Side-chain changes in a minibinder against a DUF6292 domain-containing protein

The site on this DUF6292 domain-containing protein from Thermomonospora curvata poses a problem of mixed chemistry. Its strands and helices carry aromatic and aliphatic side chains, interspersed with charged groups and bordered by glycine-containing loops. A binder has to cover the nonpolar surface without stranding polar groups away from water or a partner.

Target sequence: MHRSGKSQGYPAPHPDPKVDAFRPYIEKAVTALKEAGLTVIESWMDPCDPIDATIRLGGWALVWDEWDGWRLGVFVSGRQGVRTVLHDTVRFEGGPRLAVVELAQRVRDFTRGSVEQITGAALAEAAVR

Starting binder, a helical design of 91 residues: GKLSKEQANEFAFSLAGMLFLVRHKMDKKSAGYRLVVEGAALLQKNPDQPEKVLYEIIAEFEKRSGSFSSADRARLQRAFDAQLRANREAQ

Folding the sequences together gives this model.
């Protein structure tokens, strides 16, 4: 039985093979986000037009869809089988095949800027300017 | 608070990101923007107490309720609700 939500966060296999075909890409995205130092709470994939996936990072989340790629925003609602609603979104360019290392870098740069403005000297000393 | 040190750090990062997300949609001269900047400064001063900081920001949000545009009020309310939900899920 899986006990650590922090160490997981990967999407479960989806019973629809058209949806599950994207699982390796979403798994790579989760791995890249974790390697960039971000906490991934959970993720899931959903069918229907467009096929999409959600990666929760806290009170905020990333959503990927097969048409337009990635957006980041305030997580309002969503779960497996229920379309995710984000607010105050920022869309990342690069489309649905954006390299996952680049996705993770963009999310980290977005959050690191906020962290540098808000948190103490230890985080500022770790930041690259 | 019953947050571990690690959970407190995770909360602080999440709150910082949330404040940044809502801020980028706000006019820099707005009351909403000012609240977010003040909240960010409070978090920077108290990085080890992010739960306390969140509740202080919410209290100030409620106190200033008449000063916000309807869009910024909704934006702030959704952000606070999302962060509070995330906290409960983390236990």
């Amino acid at each position: 039985m899986h006990r650590s939500g922090k160490s997981q966060g990967y999407p479960a296999p989806h019973p629809d093979p058209k949806v599950d075909a994207f699982r390796p890409y979403i798994e790579k995205a989760v791995t890249a986000l974790k390697e960039a130092g971000l906490t991934v709470i959970e993720s899931w994939m959903d069918p229907c037009d467009p096929i999409d996936a959600t990666i929760r990072l806290g009170g905020w989340a990333l959503v990927w869809d097969e048409w337009d790629g990635w957006r980041l925003g305030v997580f309002v609602s969503g779960r497996q089988g229920v379309r995710t609603v984000l607010h105050d979104t920022v869309r990342f360019e690069g489309g649905p095949r954006l390299a996952v290392v680049e996705l993770a870098q963009r999310v980290r740069d977005f959050t690191r800027g906020s962290v540098e403005q808000i948190t103490g000297a230890a985080l500022a000393e770790a930041a690259v300017r | 608070g019953k947050l571990s040190k690690e959970q407190a750090n995770e909360f602080a990062f999440s709150l910082a990101g949330m404040l940044f997300l809502v801020r980028h949609k706000m006019d820099k001269k707005s009351a909403g923007y000012r609240l977010v900047v003040e909240g960010a400064a409070l978090l920077q001063k108290n990085p080890d107490q992010p739960e306390k900081v969140l509740y202080e920001i919410i209290a100030e949000f409620e106190k200033r309720s008449g000063s916000f545009s309807s869009a910024d009020r909704a934006r702030l309310q959704r952000a606070f609700d999302a962060q509070l939900r995330a906290n409960r899920e983390a236990q």

All structures and rankings here are predictions, with no affinity measurements behind them. Each variant is made from, and compared with, the best design so far, called the parent sequence.

(1) Ala86 to Tyr, in binder helix 4, ranks higher. Alanine contacts only target Gly58, whereas tyrosine also reaches Ile41, and binder Arg85 gains a hydrogen bond to the backbone of target Phe75. The ring probably helps by covering nonpolar surface beyond the reach of a methyl group. Tyr86 is carried forward.

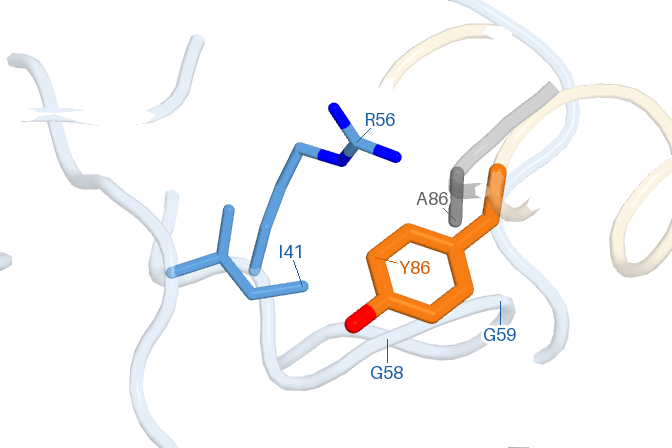
Binder Ala86 to Tyr beside target Ile41, Arg56, Gly58 and Gly59, with the old side chain gray, the new one orange and target residues blue. Each close-up shows one of several predicted models, with close polar atoms joined by dashes; the text counts only contacts that most of the models share.

(2) Ala16 to Tyr in helix 1, combined with Glu89 to Asn in helix 4, ranks lower. Position 16 exchanges marginal contact with target Ser114 and Ile118 for packing against Val115, while neutral Asn89 gives up the salt bridge to target Arg56. Binder His24 gains contact with target Val90, but binder Ser14 loses its backbone hydrogen bond to target Trp60. The polar losses may outweigh the added packing, though neither mutation can be singled out. Both are dropped.

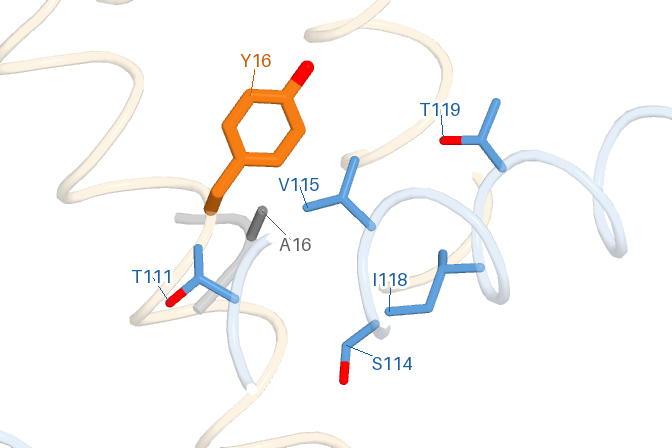
Binder Ala16 to Tyr near target Ser114, Val115 and Ile118.

(3) With Val22 to Leu in helix 1 and Ala82 to Asp in helix 4, the design ranks far lower. In the parent sequence, both positions graze the target around Val74. The variant has no reliably modelled binding arrangement, so the cause is uncertain. A carboxylate beside nonpolar surface could be costly, as could crowding by leucine. Neither is kept.

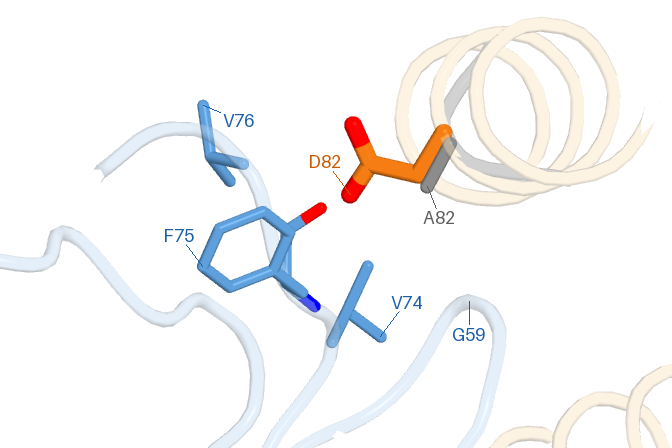
Binder Ala82 to Asp, overlaid on the earlier design's pose, with target Gly59, Val74, Phe75 and Val76.

(4) Ser14 to Phe, in helix 1, ranks far lower and is discarded. Serine hydrogen-bonds to the backbone of target Gly59, and its own backbone bonds to target Trp60. Phenylalanine removes the hydroxyl and adds a large ring where the chains approach closely, which may explain why this variant cannot be placed on the target with confidence.

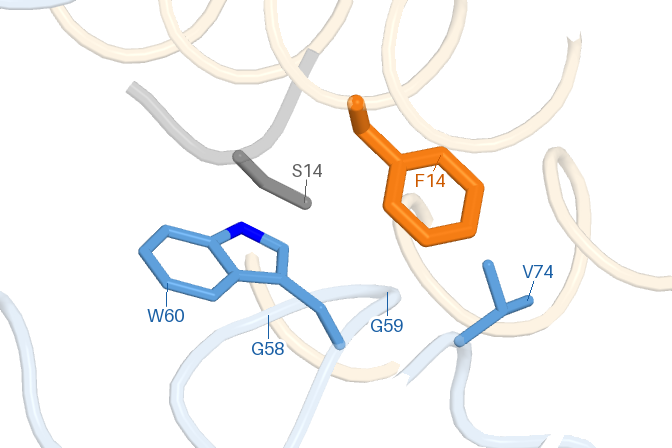
Binder Ser14 to Phe, superimposed on the earlier pose, with target Gly58, Gly59, Trp60 and Val74.

(5) Changing Leu21 to Asp in helix 1 gives a variant that ranks far lower. Leucine rests in a hydrophobic patch formed by target Trp60, Gly73, Val74 and Phe110. No dependable complex emerges with aspartate, which presumably fills less space and pays heavily to shed the water around its charge. The parent sequence stands.

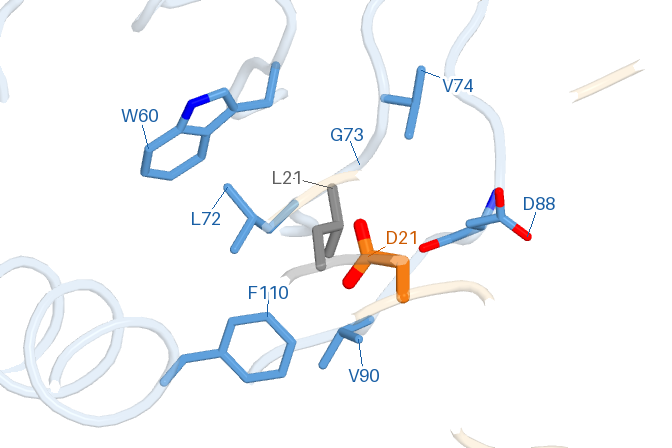
Binder Leu21 to Asp, laid over the earlier pose, among target Trp60, Leu72, Val74 and Phe110.

(6) The helix 4 mutation Arg78 to Ile ranks higher and joins the parent sequence. Both side chains lie against target His87, and binder His24 now also contacts target Val90. Isoleucine may offer the histidine ring a compact nonpolar surface without the cost of immobilizing a long, charged chain.

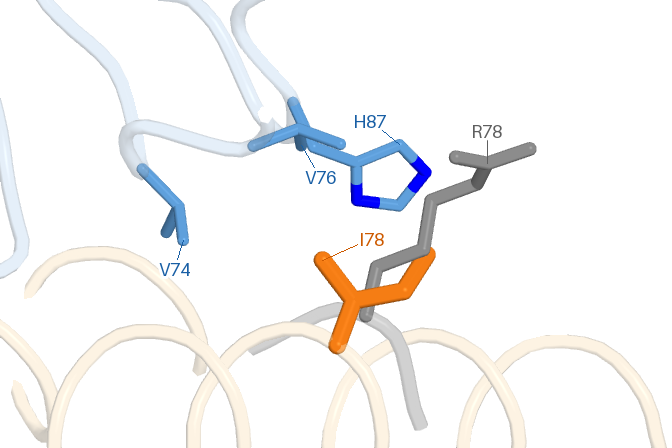
Binder Arg78 to Ile with target Val74, Val76 and His87.

(7) Returning Tyr86 to Ala in helix 4 makes the design rank far lower. Contact with target Gly58 survives, but contact with Ile41 disappears. This reversal supports the inference from variant 1 that reaching Ile41 is valuable, now with Ile78 present in the binder. Tyrosine stays.

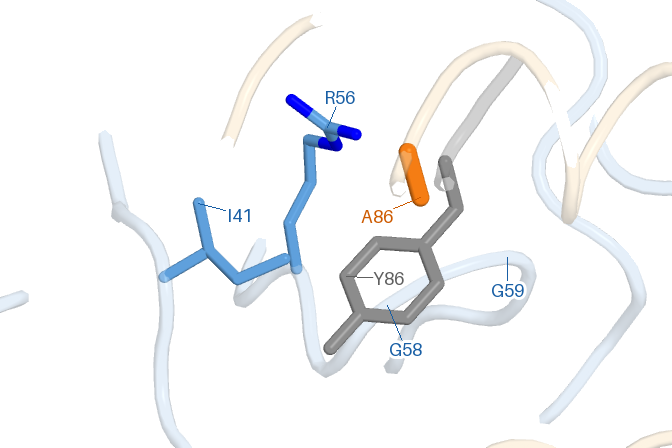
Binder Tyr86 to Ala beside target Ile41, Gly58 and Gly59.

(8) Ala79 to Glu, also in helix 4, ranks far lower. Alanine only brushes target Val74, and the glutamate variant's position on the target is uncertain. A residue with little contact can still be constrained: there may be no room for a longer, charged side chain beside this valine. Alanine is retained.

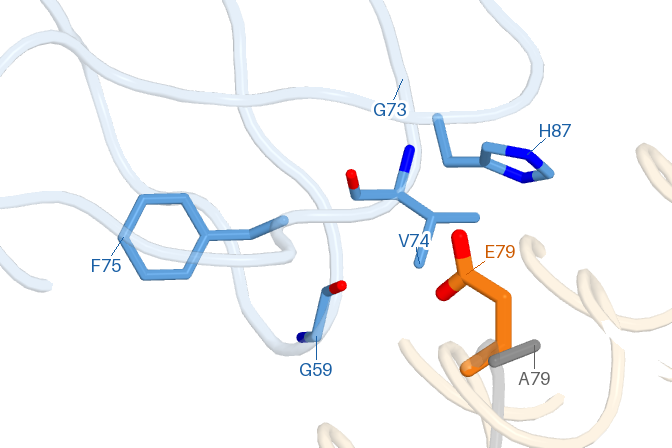
Binder Ala79 to Glu, overlaid on the earlier pose, near target Val74, Phe75 and His87.

(9) The variant carrying Leu21 to Arg in helix 1 ranks far lower and is set aside. Leucine here contacts target Trp60, Leu72, Gly73, Val74 and Phe110, while arginine yields no trustworthy pose. Taken with the aspartate result, this suggests that the patch disfavors a buried charge of either sign.

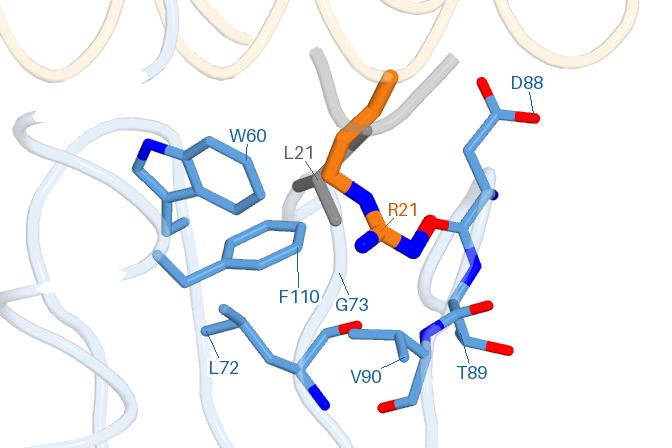
Binder Leu21 to Arg among target Trp60, Leu72, Asp88 and Phe110.

(10) Mutating Ser14 to His in helix 1 leaves the design ranking far lower. Histidine contacts target Leu57 and Trp60, hydrogen-bonding to Trp60 and the Leu57 backbone, but the bond to Gly59 is gone. Binder Phe13 and Ala82 gain contacts with target Arg108 and Gly59, respectively. These additions apparently cannot replace the close fit of serine, which is kept.

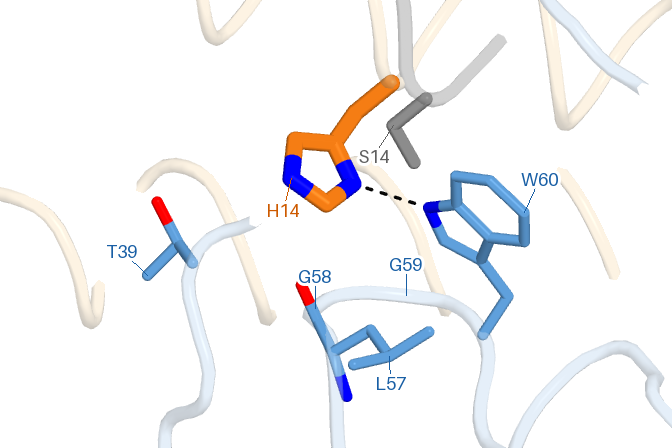
Binder Ser14 to His with target Leu57, Gly59 and Trp60.

(11) Ser14 to Ile, at the same position, ranks far lower and is rejected. Isoleucine preserves the backbone hydrogen bond to target Trp60 and leans on Gly58, but its side chain cannot bond to Gly59. New contacts from binder Ala16 to target Ile118 and binder Phe20 to target Thr111 do not compensate. Phenylalanine, histidine and isoleucine all add bulk and remove the hydroxyl, so either effect could be responsible.

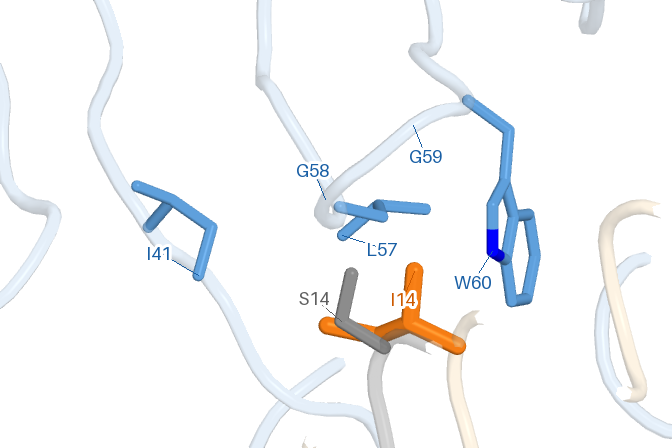
Binder Ser14 to Ile beside target Gly58, Gly59 and Trp60.

(12) Together, Glu10 to Ser in helix 1 and Glu38 to Met in helix 2 rank far lower. Serine loses glutamate's contact with target Thr39, and position 38 has no persistent target contact before or after. Binder Leu21 trades target Val74 for Val90. The shorter reach at position 10 may matter, as may an effect of methionine within the binder, but the two cannot be separated. Both glutamates remain.

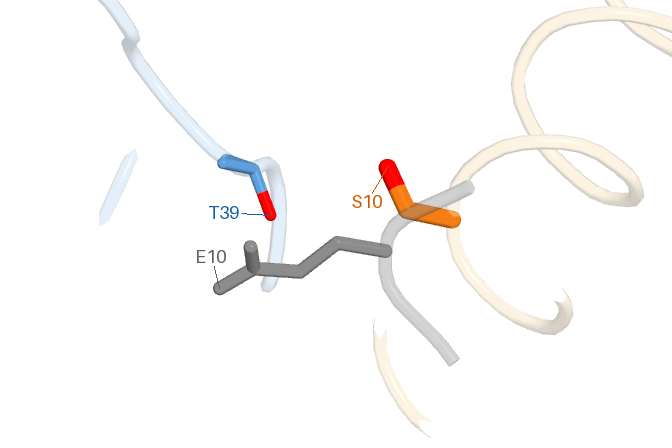
Binder Glu10 to Ser with target Thr39.

(13) Leu21 to Ile in helix 1, paired with Ala40 to Val in helix 2, ranks higher, and both are carried forward. Isoleucine keeps the contacts with target Trp60, Leu72, Gly73 and Phe110 but loses Val74. Position 40 goes from packing against target Ile118 to skimming Gln117. Unlike the charged replacements, isoleucine preserves the nonpolar character of position 21. The contacts do not explain the gain, however, and neither mutation can take sole credit.

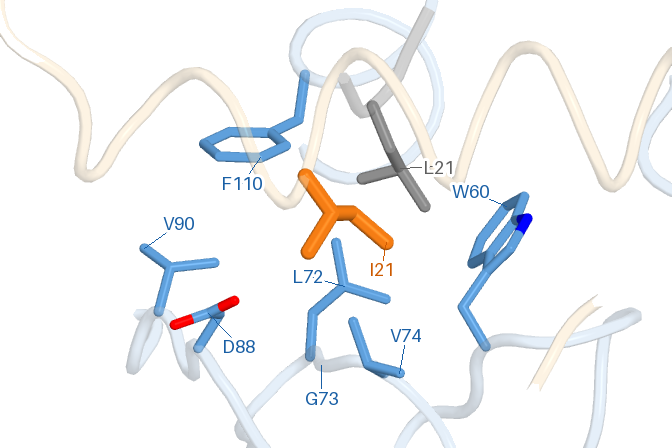
Binder Leu21 to Ile among target Trp60, Leu72, Gly73, Val74 and Phe110.

(14) A variant with Glu10 to His and Val22 to Ala, both in helix 1, ranks lower and is not adopted. Histidine still meets target Thr39, while alanine keeps a faint contact with target Asp88 and loses one with Val74. Binder Met18 and Ile21 pick up target Trp60 and Val74, respectively, and binder Tyr86 loses target Gly59. The lost charge or the reduced nonpolar bulk could contribute, but these mixed changes identify no clear cause.

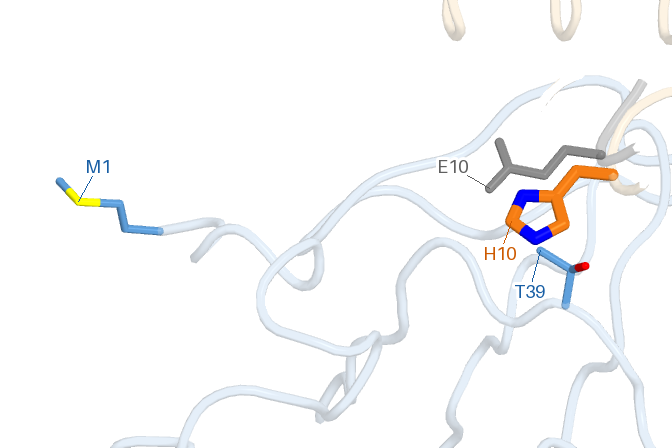
Binder Glu10 to His near target Met1 and Thr39.

(15) Phe13 to Leu, in helix 1, ranks about level with the parent sequence. Either residue sits against target Val115, suggesting that this contact does not require an aromatic ring. Added contacts from binder Met18 to target Trp60 and binder Gln44 to target Ile118 bring no evident advantage, and Phe13 stays.

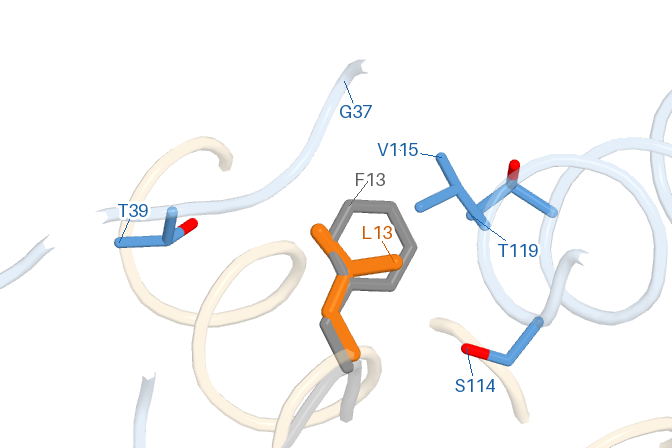
Binder Phe13 to Leu with target Ser114, Val115 and Thr119.

(16) With Ala16 to Leu in helix 1, the design ranks higher and becomes the parent sequence. Alanine rests on target Ser114, whereas leucine only grazes Thr111, Arg112 and Gly113. Binder Met18, Val37 and Val40 gain packing against target Trp60, Ile118 and Val115, respectively, while binder Phe20 loses target Ser114 and binder Ile21 loses target Gly73. The benefit may therefore be indirect, arising from a better fit between helix 2 and the target's nonpolar helical surface.

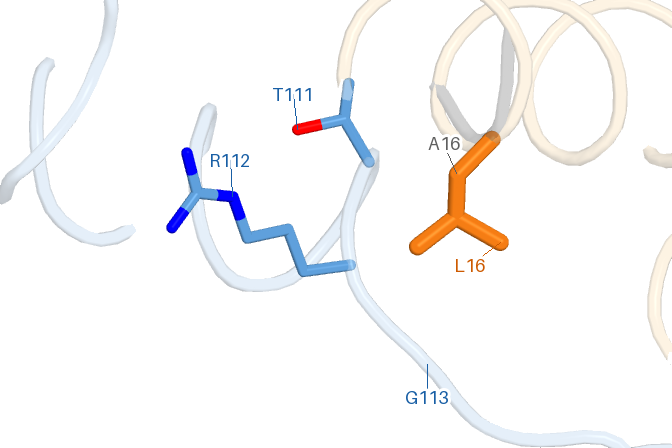
Binder Ala16 to Leu, with the old binder laid onto the new pose, beside target Thr111, Arg112 and Gly113.

(17) Glu10 to Asp, in helix 1, leaves the ranking essentially unchanged. Aspartate keeps both the negative charge and the contact with target Thr39, and adds a hydrogen bond to that residue. Such a bond may yield little if it merely replaces bonds to water. The parent sequence keeps Glu10.

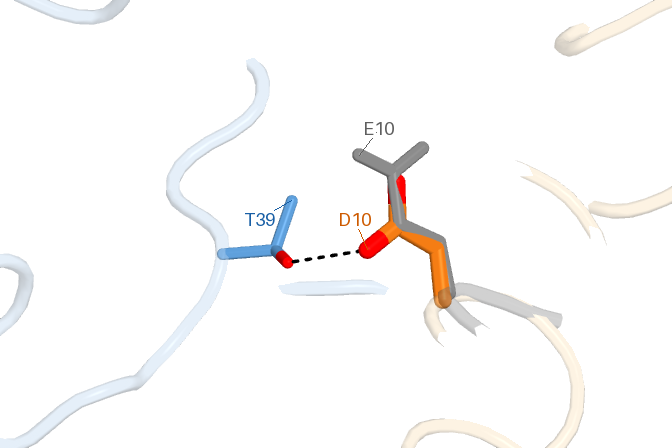
Binder Glu10 to Asp next to target Thr39.

(18) The helix 1 mutation His24 to Arg ranks far lower and is dropped. Arginine contacts target Val90 and Phe110 as histidine does, but the binder shifts on the target. Binder Phe13 moves from target Arg112 to Leu38 and Trp60, while binder Phe20 and Ile21 lose target Gly113 and Leu72, respectively. Accommodating the longer, charged side chain probably disturbs the fit along helix 1.

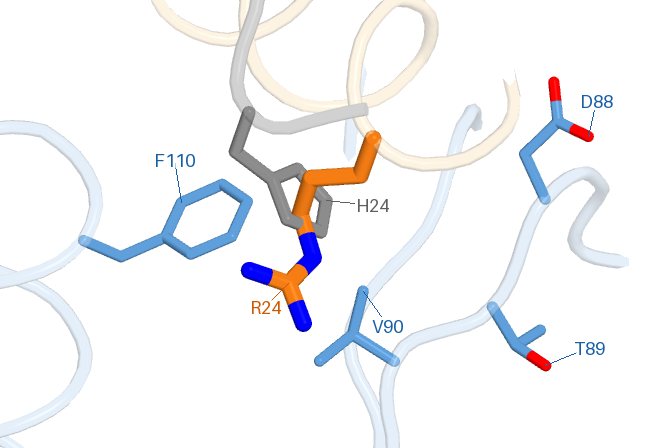
Binder His24 to Arg with target Asp88, Thr89, Val90 and Phe110.

The best design overall is variant 16, which carries Ala16 to Leu, Leu21 to Ile, Ala40 to Val, Arg78 to Ile and Ala86 to Tyr. It ranks far higher than the starting binder, and its interface is predicted with confidence.

Final sequence: GKLSKEQANEFAFSLLGMLFIVRHKMDKKSAGYRLVVEGVALLQKNPDQPEKVLYEIIAEFEKRSGSFSSADRARLQIAFDAQLRYNREAQ

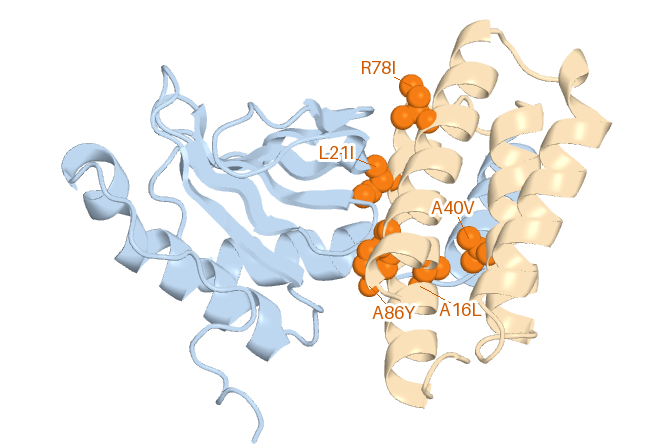
The whole final complex, with the target pale blue, the binder pale orange and side chains that differ from the start as orange spheres.

The predictions favor a binder whose helix 1 combines nonpolar packing with a small polar anchor. Position 21 suits a branched aliphatic side chain against target Trp60, Leu72 and Phe110, flanked by binder Met18 and Phe20. At position 14, serine bonded to the target Gly59 backbone is preferred to every larger residue tried. Histidine suits position 24, beside target Val90 and Phe110. Leucine is favored at position 16, where it accompanies packing of binder Val37 and Val40 against the target surface formed by Val115 and Ile118. Positions 10 and 13 tolerate conservative changes.

On helix 4, the models favor isoleucine at position 78 against target His87 and tyrosine at position 86, long enough to reach target Ile41. Charged residues appear well placed where they have partners: binder Arg75 with target Asp88, and binder Glu89 with target Arg56, although neither salt bridge is tested alone. The predictions disfavor charge at position 21, bulk at 14, arginine at 24, and acidic residues near target Val74 at position 79 and possibly 82. Extra contacts alone are a poor guide, since several variants gain them and still rank lower.